Mutations in a nanobody designed against a bacterial YlxP-like protein

The starting design is a 112-residue nanobody modelled against a bacterial YlxP-like protein. Its CDR2 lies along the target's C-terminal strand, its framework meets a helix and the preceding loop, and its CDR3 reaches both strand and helix. The structures are computed, and every change in binding is predicted rather than measured.

Target sequence: MSDMVVGVCTVELFMSDSQSLKDKRQVLHSIKDRLRGKFNLSVAEVEGQDLWQKAVLGMACVANEGGHVNQVLEQALNLIRGVPTVEIVRSQMELL

Starting nanobody: EVQLVESGGGLVQAGGSLRLSCVASGIDIGGYAMAWYRQPPGNERDWVATISTRRALIADSVKGRFTVSRDNAKNTLYLQMNSLEPEDTATYYCWDANYNIWGQGTLVTVSS

Modelled complex:
Amino acid sequence: MSDMVVGVCTVELFMSDSQSLKDKRQVLHSIKDRLRGKFNLSVAEVEGQDLWQKAVLGMACVANEGGHVNQVLEQALNLIRGVPTVEIVRSQMELL
Amino acid sequence: EVQLVESGGGLVQAGGSLRLSCVASGIDIGGYAMAWYRQPPGNERDWVATISTRRALIADSVKGRFTVSRDNAKNTLYLQMNSLEPEDTATYYCWDANYNIWGQGTLVTVSS
């Protein structure tokens, strides 16, 4: 029997080369588009909107099977890790 | 420096059991999600089980046979594997959500 599972993940990003909010928004827009295009997840900037070099992205994934949520969020983190203009400072995942 | 070290793998006959351990250092594992993955020979790494602060989840393919747990005092994550089948043959990896790091893996081989 499958129950609804919600996975949530926050990821703190650092963009050392960003020198304006415009620079940051371009990087984040690209990341969010790639995440939405590859995964069935919701993503938004949840903290640091006024910072030039930092952002916290929140991601959420819902499923009716206990396995796919973790794998989707882990693979989403891998996509972000592969973006050369950002560094992941930390991430945190929880299952609801 | 954060490190994850898996152990407990080995050769076991079908129907047998193994308990894998993942000892963490440089972090306190009790505060966030940790997971087990496995990579069968020649295949992609697949999720097996997760334990978080709120719940534990097991992949459908191993539900009823595998159990995930942790001992916060020993800073160790466990995977209890029962009723093992040849299809469970893989390198098993421990994964930490907070730092997004992997251990080096422990090989489990299940013979017919």

Numbering is sequential along each chain, not an antibody scheme. Each design is made from, and compared with, the best so far, called the incumbent.

The first design combines Thr50→Ile in CDR2 with Asn98→Pro in CDR3. Thr50 hydrogen-bonds to target Asn70 and touches Leu95, while Asn98 pairs backbone to backbone with target Ser91. Predicted affinity falls far below the incumbent's, and no reliable bound structure emerges. Isoleucine lacks the hydroxyl and proline the backbone NH, so either could be responsible.

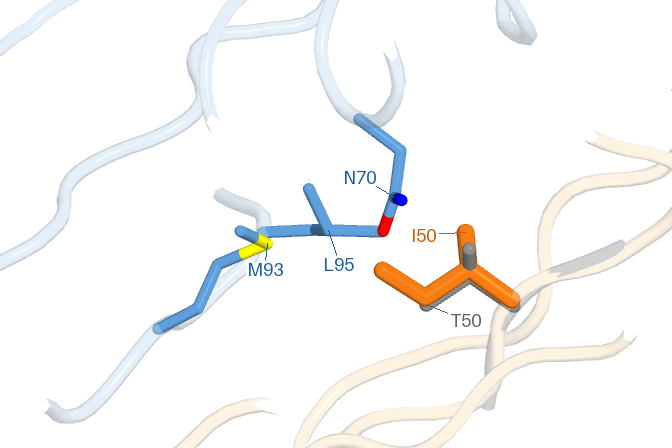
Thr50→Ile laid onto the earlier design's pose near target Asn70, Met93 and Leu95, with the old side chain gray, the new one orange and target residues blue. Here and below, any dashes link polar atoms that lie close in one sampled model; the description keeps to bonds found in a majority of the models.

Thr53→Ser alters a CDR2 residue that rests against target Glu94 and hydrogen-bonds to it through side chain and backbone. The binding outlook is strongly negative, with no dependable pose. Serine keeps the hydroxyl, so the missing methyl group may have provided packing or held that hydroxyl in position.

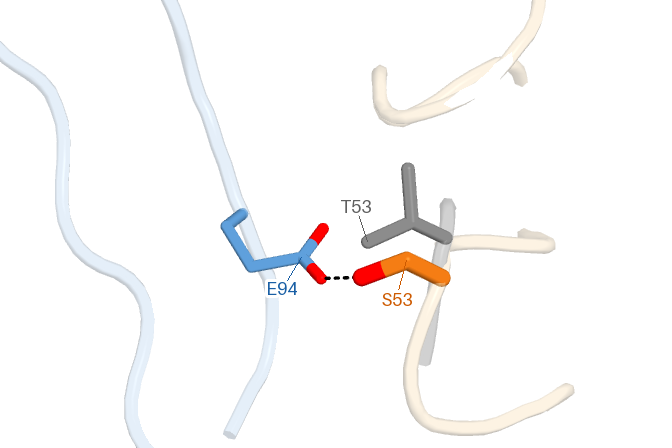
Thr53→Ser beside target Glu94.

Asn100→Leu replaces a CDR3 residue lying against Leu77 and Arg81 of the target helix. With this mutation, binding is expected to strengthen greatly. Leucine keeps both contacts, reaches target Ile88 and forms a backbone hydrogen bond to Arg81, while framework Tyr37 and Trp47 gain contacts with target Gln71. A nonpolar side chain probably suits this largely hydrophobic patch better than an amide. The design becomes the incumbent.

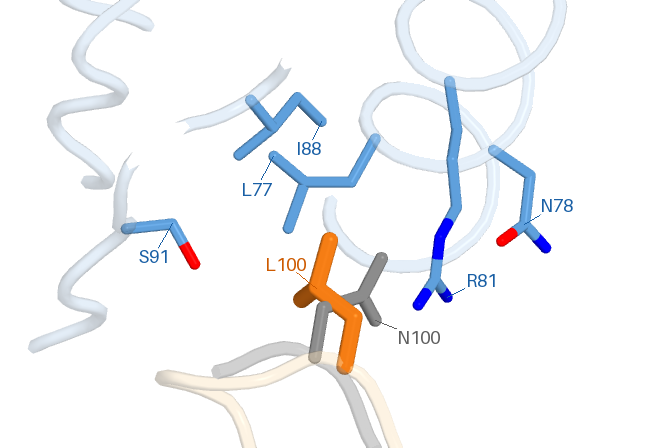
Asn100→Leu among target Leu77, Arg81 and Ile88.

Leu57→Tyr enlarges a CDR2 residue that touches target Val5, Glu65 and Leu95. The prediction is a large regression from the incumbent. Tyrosine meets Gly66 instead of Glu65, binder Ser52 loses its hydrogen bond to target Glu94, and binder Ala33 trades packing on target Met93 for a backbone bond. The ring may be too bulky, displacing the neighboring loops.

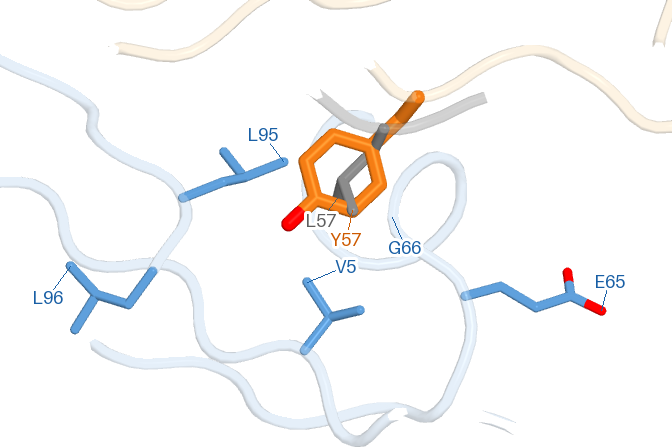
Leu57→Tyr near target Val5, Glu65, Gly66 and Leu95.

The next design pairs Arg54→Leu with Ala97→Val. Arg54 contacts target Glu94 and Leu96, while Ala97 touches target Met93 and bonds through its backbone to Ser91. Together the mutations shift predicted binding very unfavorably. Valine keeps alanine's contacts, but Leu54 misses Leu96, and the framework loses contacts with target Gln71. Arginine's reach and charge may suit the acidic strand end, although neither mutation is isolated.

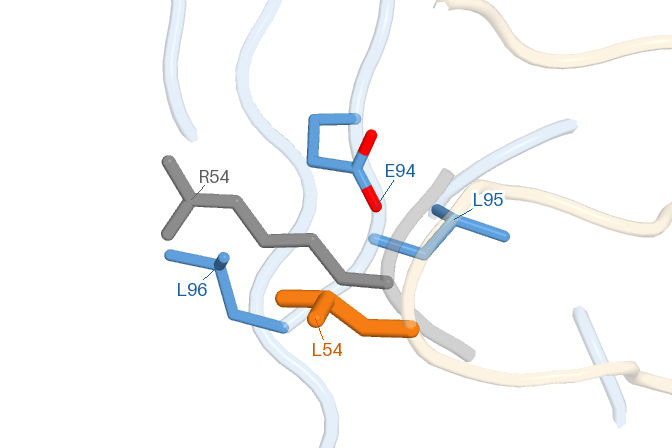
Arg54→Leu beside target Glu94, Leu95 and Leu96.

Ser52→Asn and Leu57→Ile both alter CDR2. Ser52 hydrogen-bonds to target Glu94 and touches Leu95, and Leu57 meets target Val5, Glu65 and Leu95. Modelled affinity is greatly diminished. Asparagine bonds to the Leu95 backbone instead of Glu94, isoleucine loses Glu65, and binder Thr53 and Arg54 lose their backbone bonds to Glu94. The pair appears to disturb the loop's grip on that glutamate.

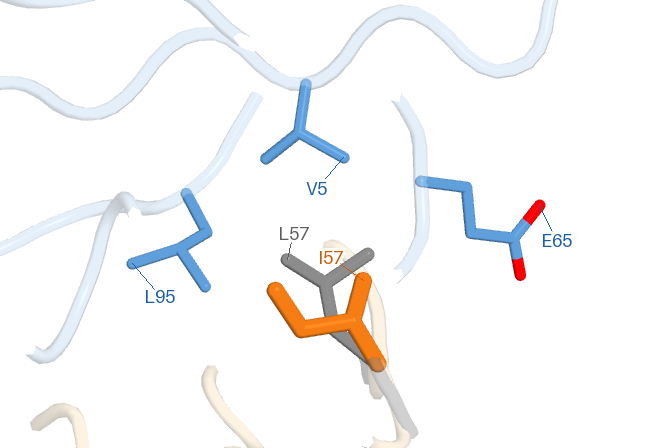
Leu57→Ile near target Val5, Glu65 and Leu95.

Ser52→Thr is combined with Arg54→Leu, changing two residues that hydrogen-bond to target Glu94 and touch Leu95 and Leu96, respectively. The binding outlook is likely negative. Threonine preserves serine's bond, but Leu54 again misses Leu96, and binder positions 53 and 54 both lose backbone bonds to Glu94. Keeping the hydroxyl at 52 is apparently not enough in this pair.

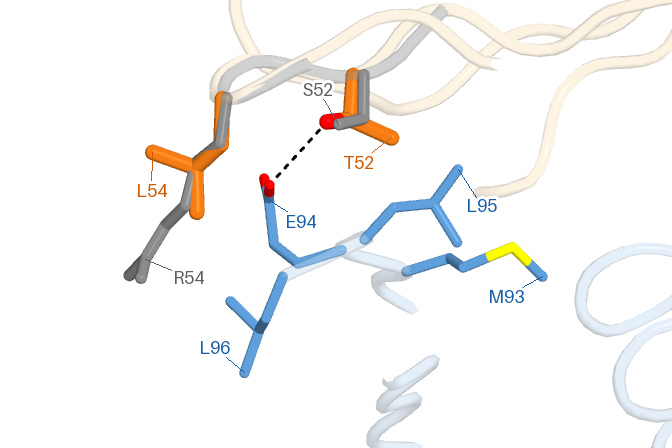
Ser52→Thr and Arg54→Leu along target Met93 to Leu96.

Ala33→Val, in CDR1, accompanies Ser52→Leu. Alanine rests on target Met93, and serine contacts target Glu94 and Leu95. When both are applied, binding should weaken sharply, and the model finds no convincing pose. Crowding against the strand and loss of the hydroxyl are both plausible causes.

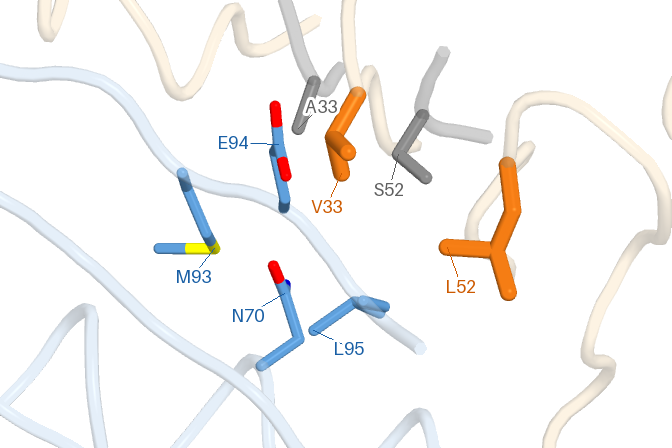
Ala33→Val and Ser52→Leu near target Asn70, Met93, Glu94 and Leu95.

Thr50→Tyr and Arg55→Trp introduce two aromatic residues. Thr50 bonds to target Asn70. Arg55 forms a salt bridge with target Glu65, bonds to the Met4 and Leu96 backbones, and lies across Leu95 and Leu96. This design is computed to be a large regression, with its placement uncertain. Tyrosine may not fit threonine's space, and tryptophan cannot form the salt bridge.

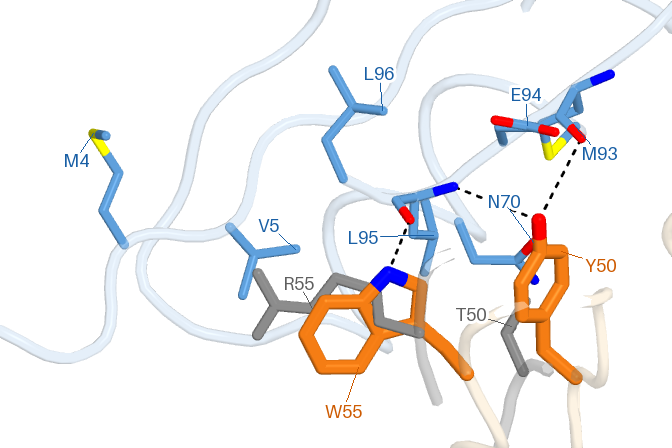
Thr50→Tyr and Arg55→Trp near target Met4, Asn70, Leu95 and Leu96.

Gly31→Gln adds a side chain where CDR1 only grazes target Gln92. It leaves predicted binding about where it was. The residue gains a backbone hydrogen bond to Gln92, while binder Asn98 loses a bond to target Ser91. The new side chain seems to contribute little, and glycine stays.

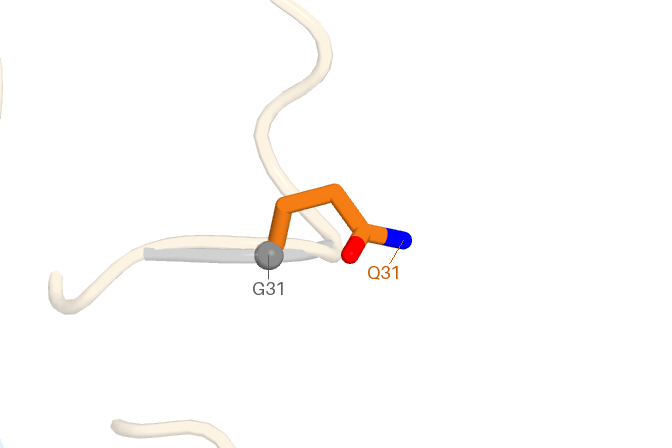
Gly31→Gln, with no target residue close enough to be drawn.

Arg55→Leu replaces, on its own, the arginine linking target Met4, Glu65, Leu95 and Leu96. Predicted affinity is lower than the incumbent's. Leucine still lies against both target leucines but makes neither the salt bridge nor the hydrogen bonds, suggesting that arginine's charged tip matters beyond its packing.

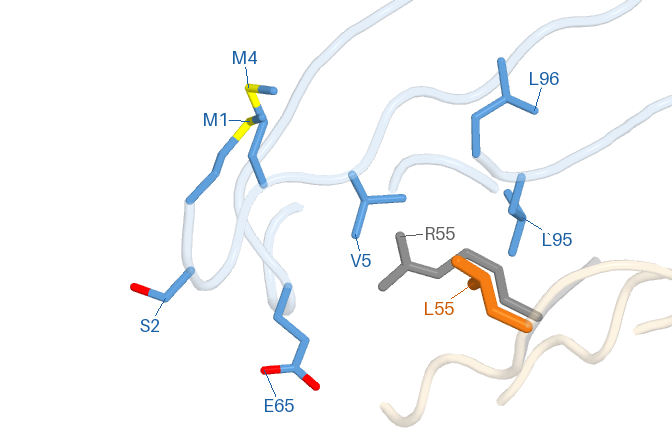
Arg55→Leu near target Met4, Glu65, Leu95 and Leu96.

Ala33→Tyr with Asn98→Leu changes the residues that touch target Met93 and hydrogen-bond to target Ser91, respectively. The outlook for binding is negative. Tyrosine bonds to Asn70 and spreads over Met93 to Leu95, but Leu98 scarcely reaches Ser91, and binder Tyr37 loses its bond to target Glu74. The added contacts may come at the cost of the surrounding fit.

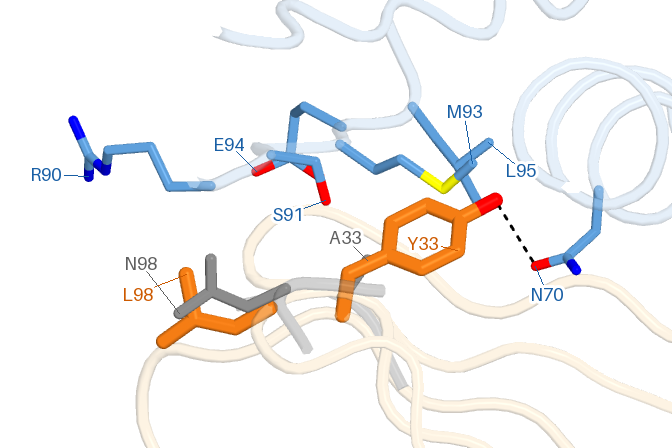
Ala33→Tyr and Asn98→Leu near target Asn70, Ser91 and Met93 to Leu95.

Arg55→Gly removes the side chain bridging to target Glu65, while Ala97→Tyr enlarges a residue contacting target Ser91 and Met93. With both applied, binding should weaken. Glycine makes no lasting contact. Tyrosine reaches Asn70, Leu73 and Leu77, but binder Tyr37 loses its bond to target Glu74. Losing arginine could explain the decline, so tyrosine's own effect is unresolved.

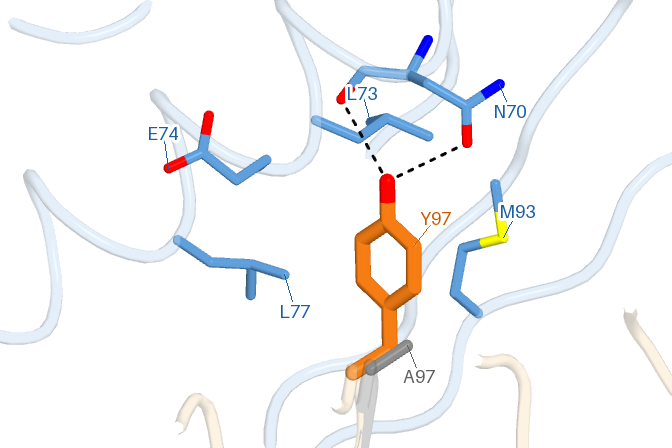
Ala97→Tyr among target Asn70, Leu73, Leu77 and Met93.

Leu100→Tyr revisits the position contacting target Leu77, Arg81 and Ile88. The prediction is an improvement on the incumbent. Tyrosine gives up Ile88 but lies along Glu74, Leu77, Asn78 and Arg81, hydrogen-bonding to Glu74 and Asn78, and binder Trp95 now reaches Leu77. A ring with a hydroxyl probably serves both the nonpolar and polar parts of this helix face. The mutation is carried forward.

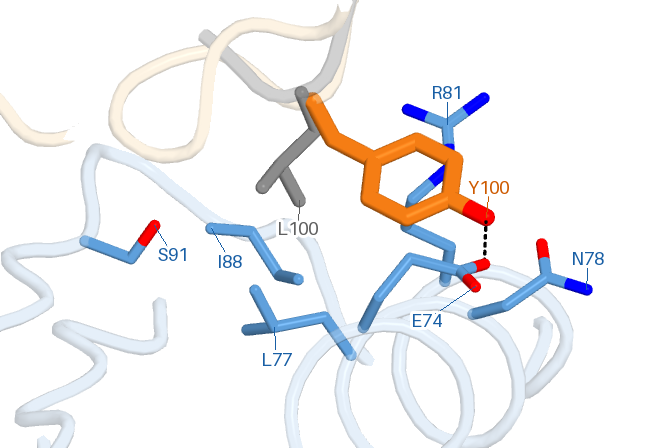
Leu100→Tyr against target Glu74, Leu77, Asn78 and Arg81.

Ala33→Leu is paired with Arg55→Phe. Alanine touches target Met93, and arginine covers target Leu95 and Leu96, bonding to the latter's backbone. The pair shifts predicted binding sharply downward and yields no trustworthy pose. Phenylalanine cannot supply arginine's polar contacts, and leucine may fit poorly against the strand.

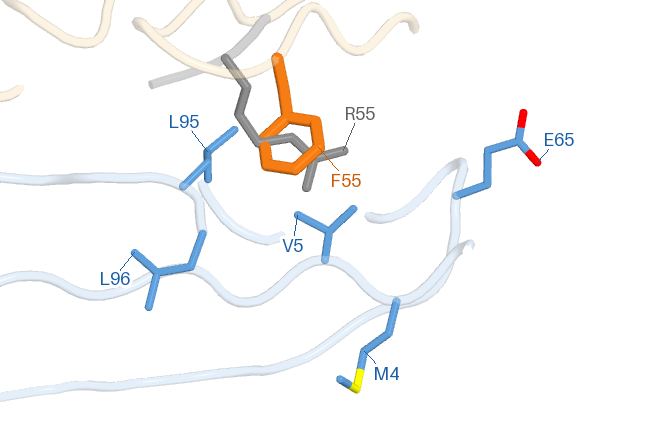
Arg55→Phe near target Met4, Glu65, Leu95 and Leu96.

Asn98→Leu alone replaces a residue bonded to target Ser91 through both backbone and side chain. Predicted affinity is essentially retained. Leucine preserves the backbone pairing and touches target Arg90, so the amide appears dispensable. This points to Ala33→Tyr, or the combination, as the cause of the earlier decline. The incumbent keeps asparagine.

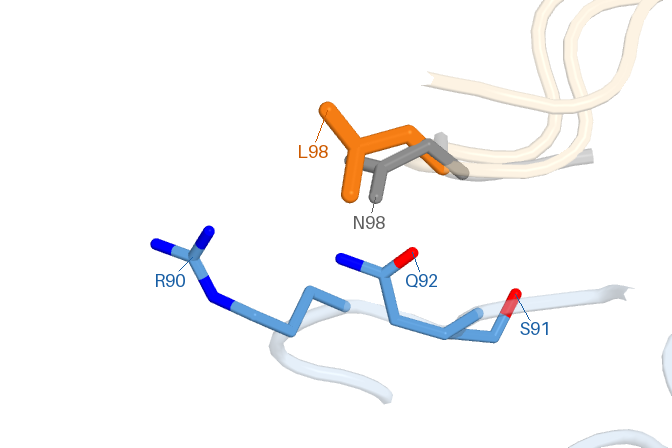
Asn98→Leu beside target Arg90, Ser91 and Gln92.

Ser52→Phe replaces the serine that hydrogen-bonds to target Glu94. The binding outlook is strongly negative. Phenylalanine covers Met93 to Leu95 without that bond, while binder Trp47 loses target Gln71 and binder Tyr37 loses its bond to target Glu74. Bulk here probably levers the framework off the helix.

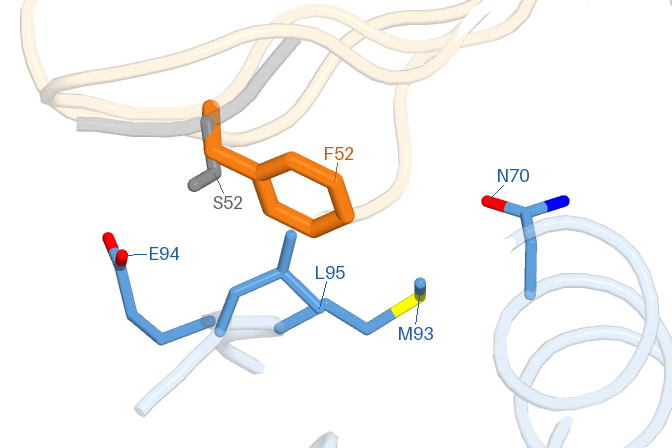
Ser52→Phe near target Asn70, Met93, Glu94 and Leu95.

Leu57→Val shortens the residue touching target Val5, Glu65 and Leu95, and Tyr100→Asn replaces the ring spanning target Glu74, Leu77, Asn78 and Arg81. Binding is expected to weaken greatly. Asparagine touches only Arg81, valine meets Gly66 instead of Glu65, and binder Lys63 loses its salt bridge to Glu65. Given the earlier results at position 100, the reversion is the likelier cause.

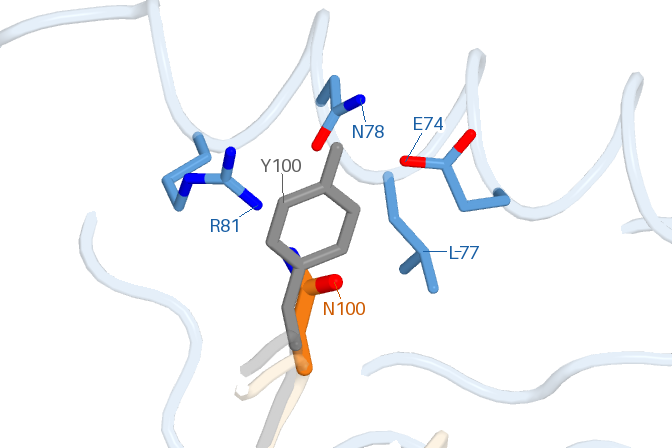
Tyr100→Asn beside target Glu74, Leu77, Asn78 and Arg81.

Tyr32→Asn, at a CDR1 residue that just brushes target Gln92, is combined with Leu57→Val, at the residue meeting target Val5, Glu65 and Leu95. The computed result is an improvement on the incumbent. Asn32 makes no persistent contact, and valine keeps leucine's partners. Binder Arg55 gains a bond to the target Met4 backbone, while binder Asn98 loses its backbone pairing with target Ser91. These contacts do not clearly explain the gain, and neither mutation can be credited alone. Both are kept.

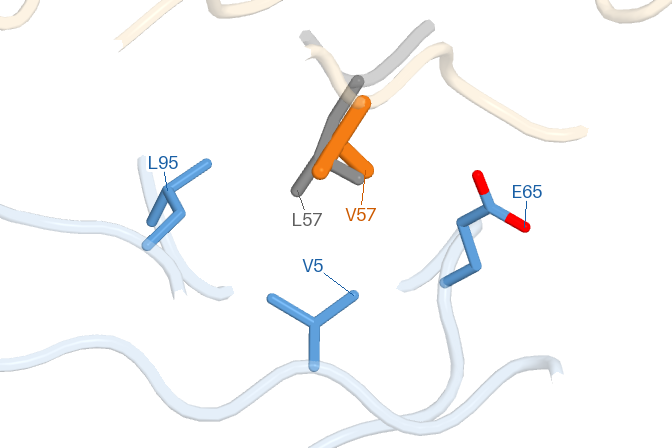
Leu57→Val near target Val5, Glu65 and Leu95.

This design is the best overall, carrying Tyr32→Asn, Leu57→Val and Asn100→Tyr. It is predicted to bind far better than the start, and its interface is modelled with confidence.

Final nanobody: EVQLVESGGGLVQAGGSLRLSCVASGIDIGGNAMAWYRQPPGNERDWVATISTRRAVIADSVKGRFTVSRDNAKNTLYLQMNSLEPEDTATYYCWDANYYIWGQGTLVTVSS

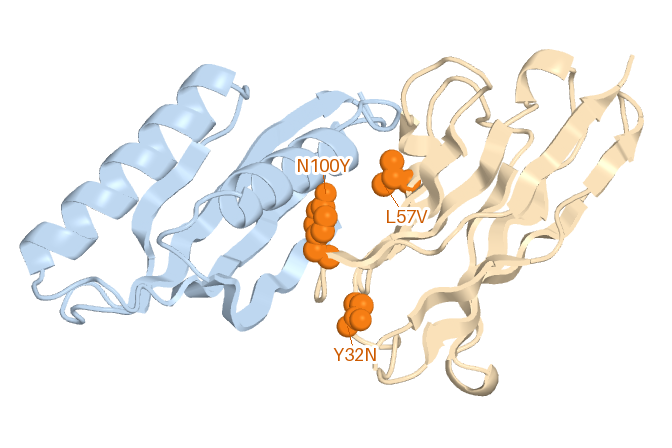
The final complex, with the target pale blue, the binder pale orange and side chains that differ from the start as orange spheres.

Against this target, the predictions favor a large residue at binder position 100, with tyrosine ahead of leucine and both ahead of asparagine, to cover the helix from Glu74 to Arg81. Binder Tyr37, Trp47, Trp95 and Trp102 also contact that helix, though none was varied. Along the target's terminal strand, the predictions favor small hydroxyl residues at binder positions 52 and 53, serine and threonine respectively, facing Glu94. They also favor Arg55, whose charged tip reaches target Glu65 and nearby backbone, and a compact aliphatic residue at 57, against target Val5 and Leu95.

Binder Ala33, Thr50, Arg54 and Ala97 appear worth keeping, although they were changed only in pairs. Binder positions 31 and 98 tolerate the single substitutions tried there, glutamine and leucine. The predictions disfavor aromatic rings at 52 or 57, trimming Thr53 to serine, and removing the charge at 55, even when the replacement still packs against the target.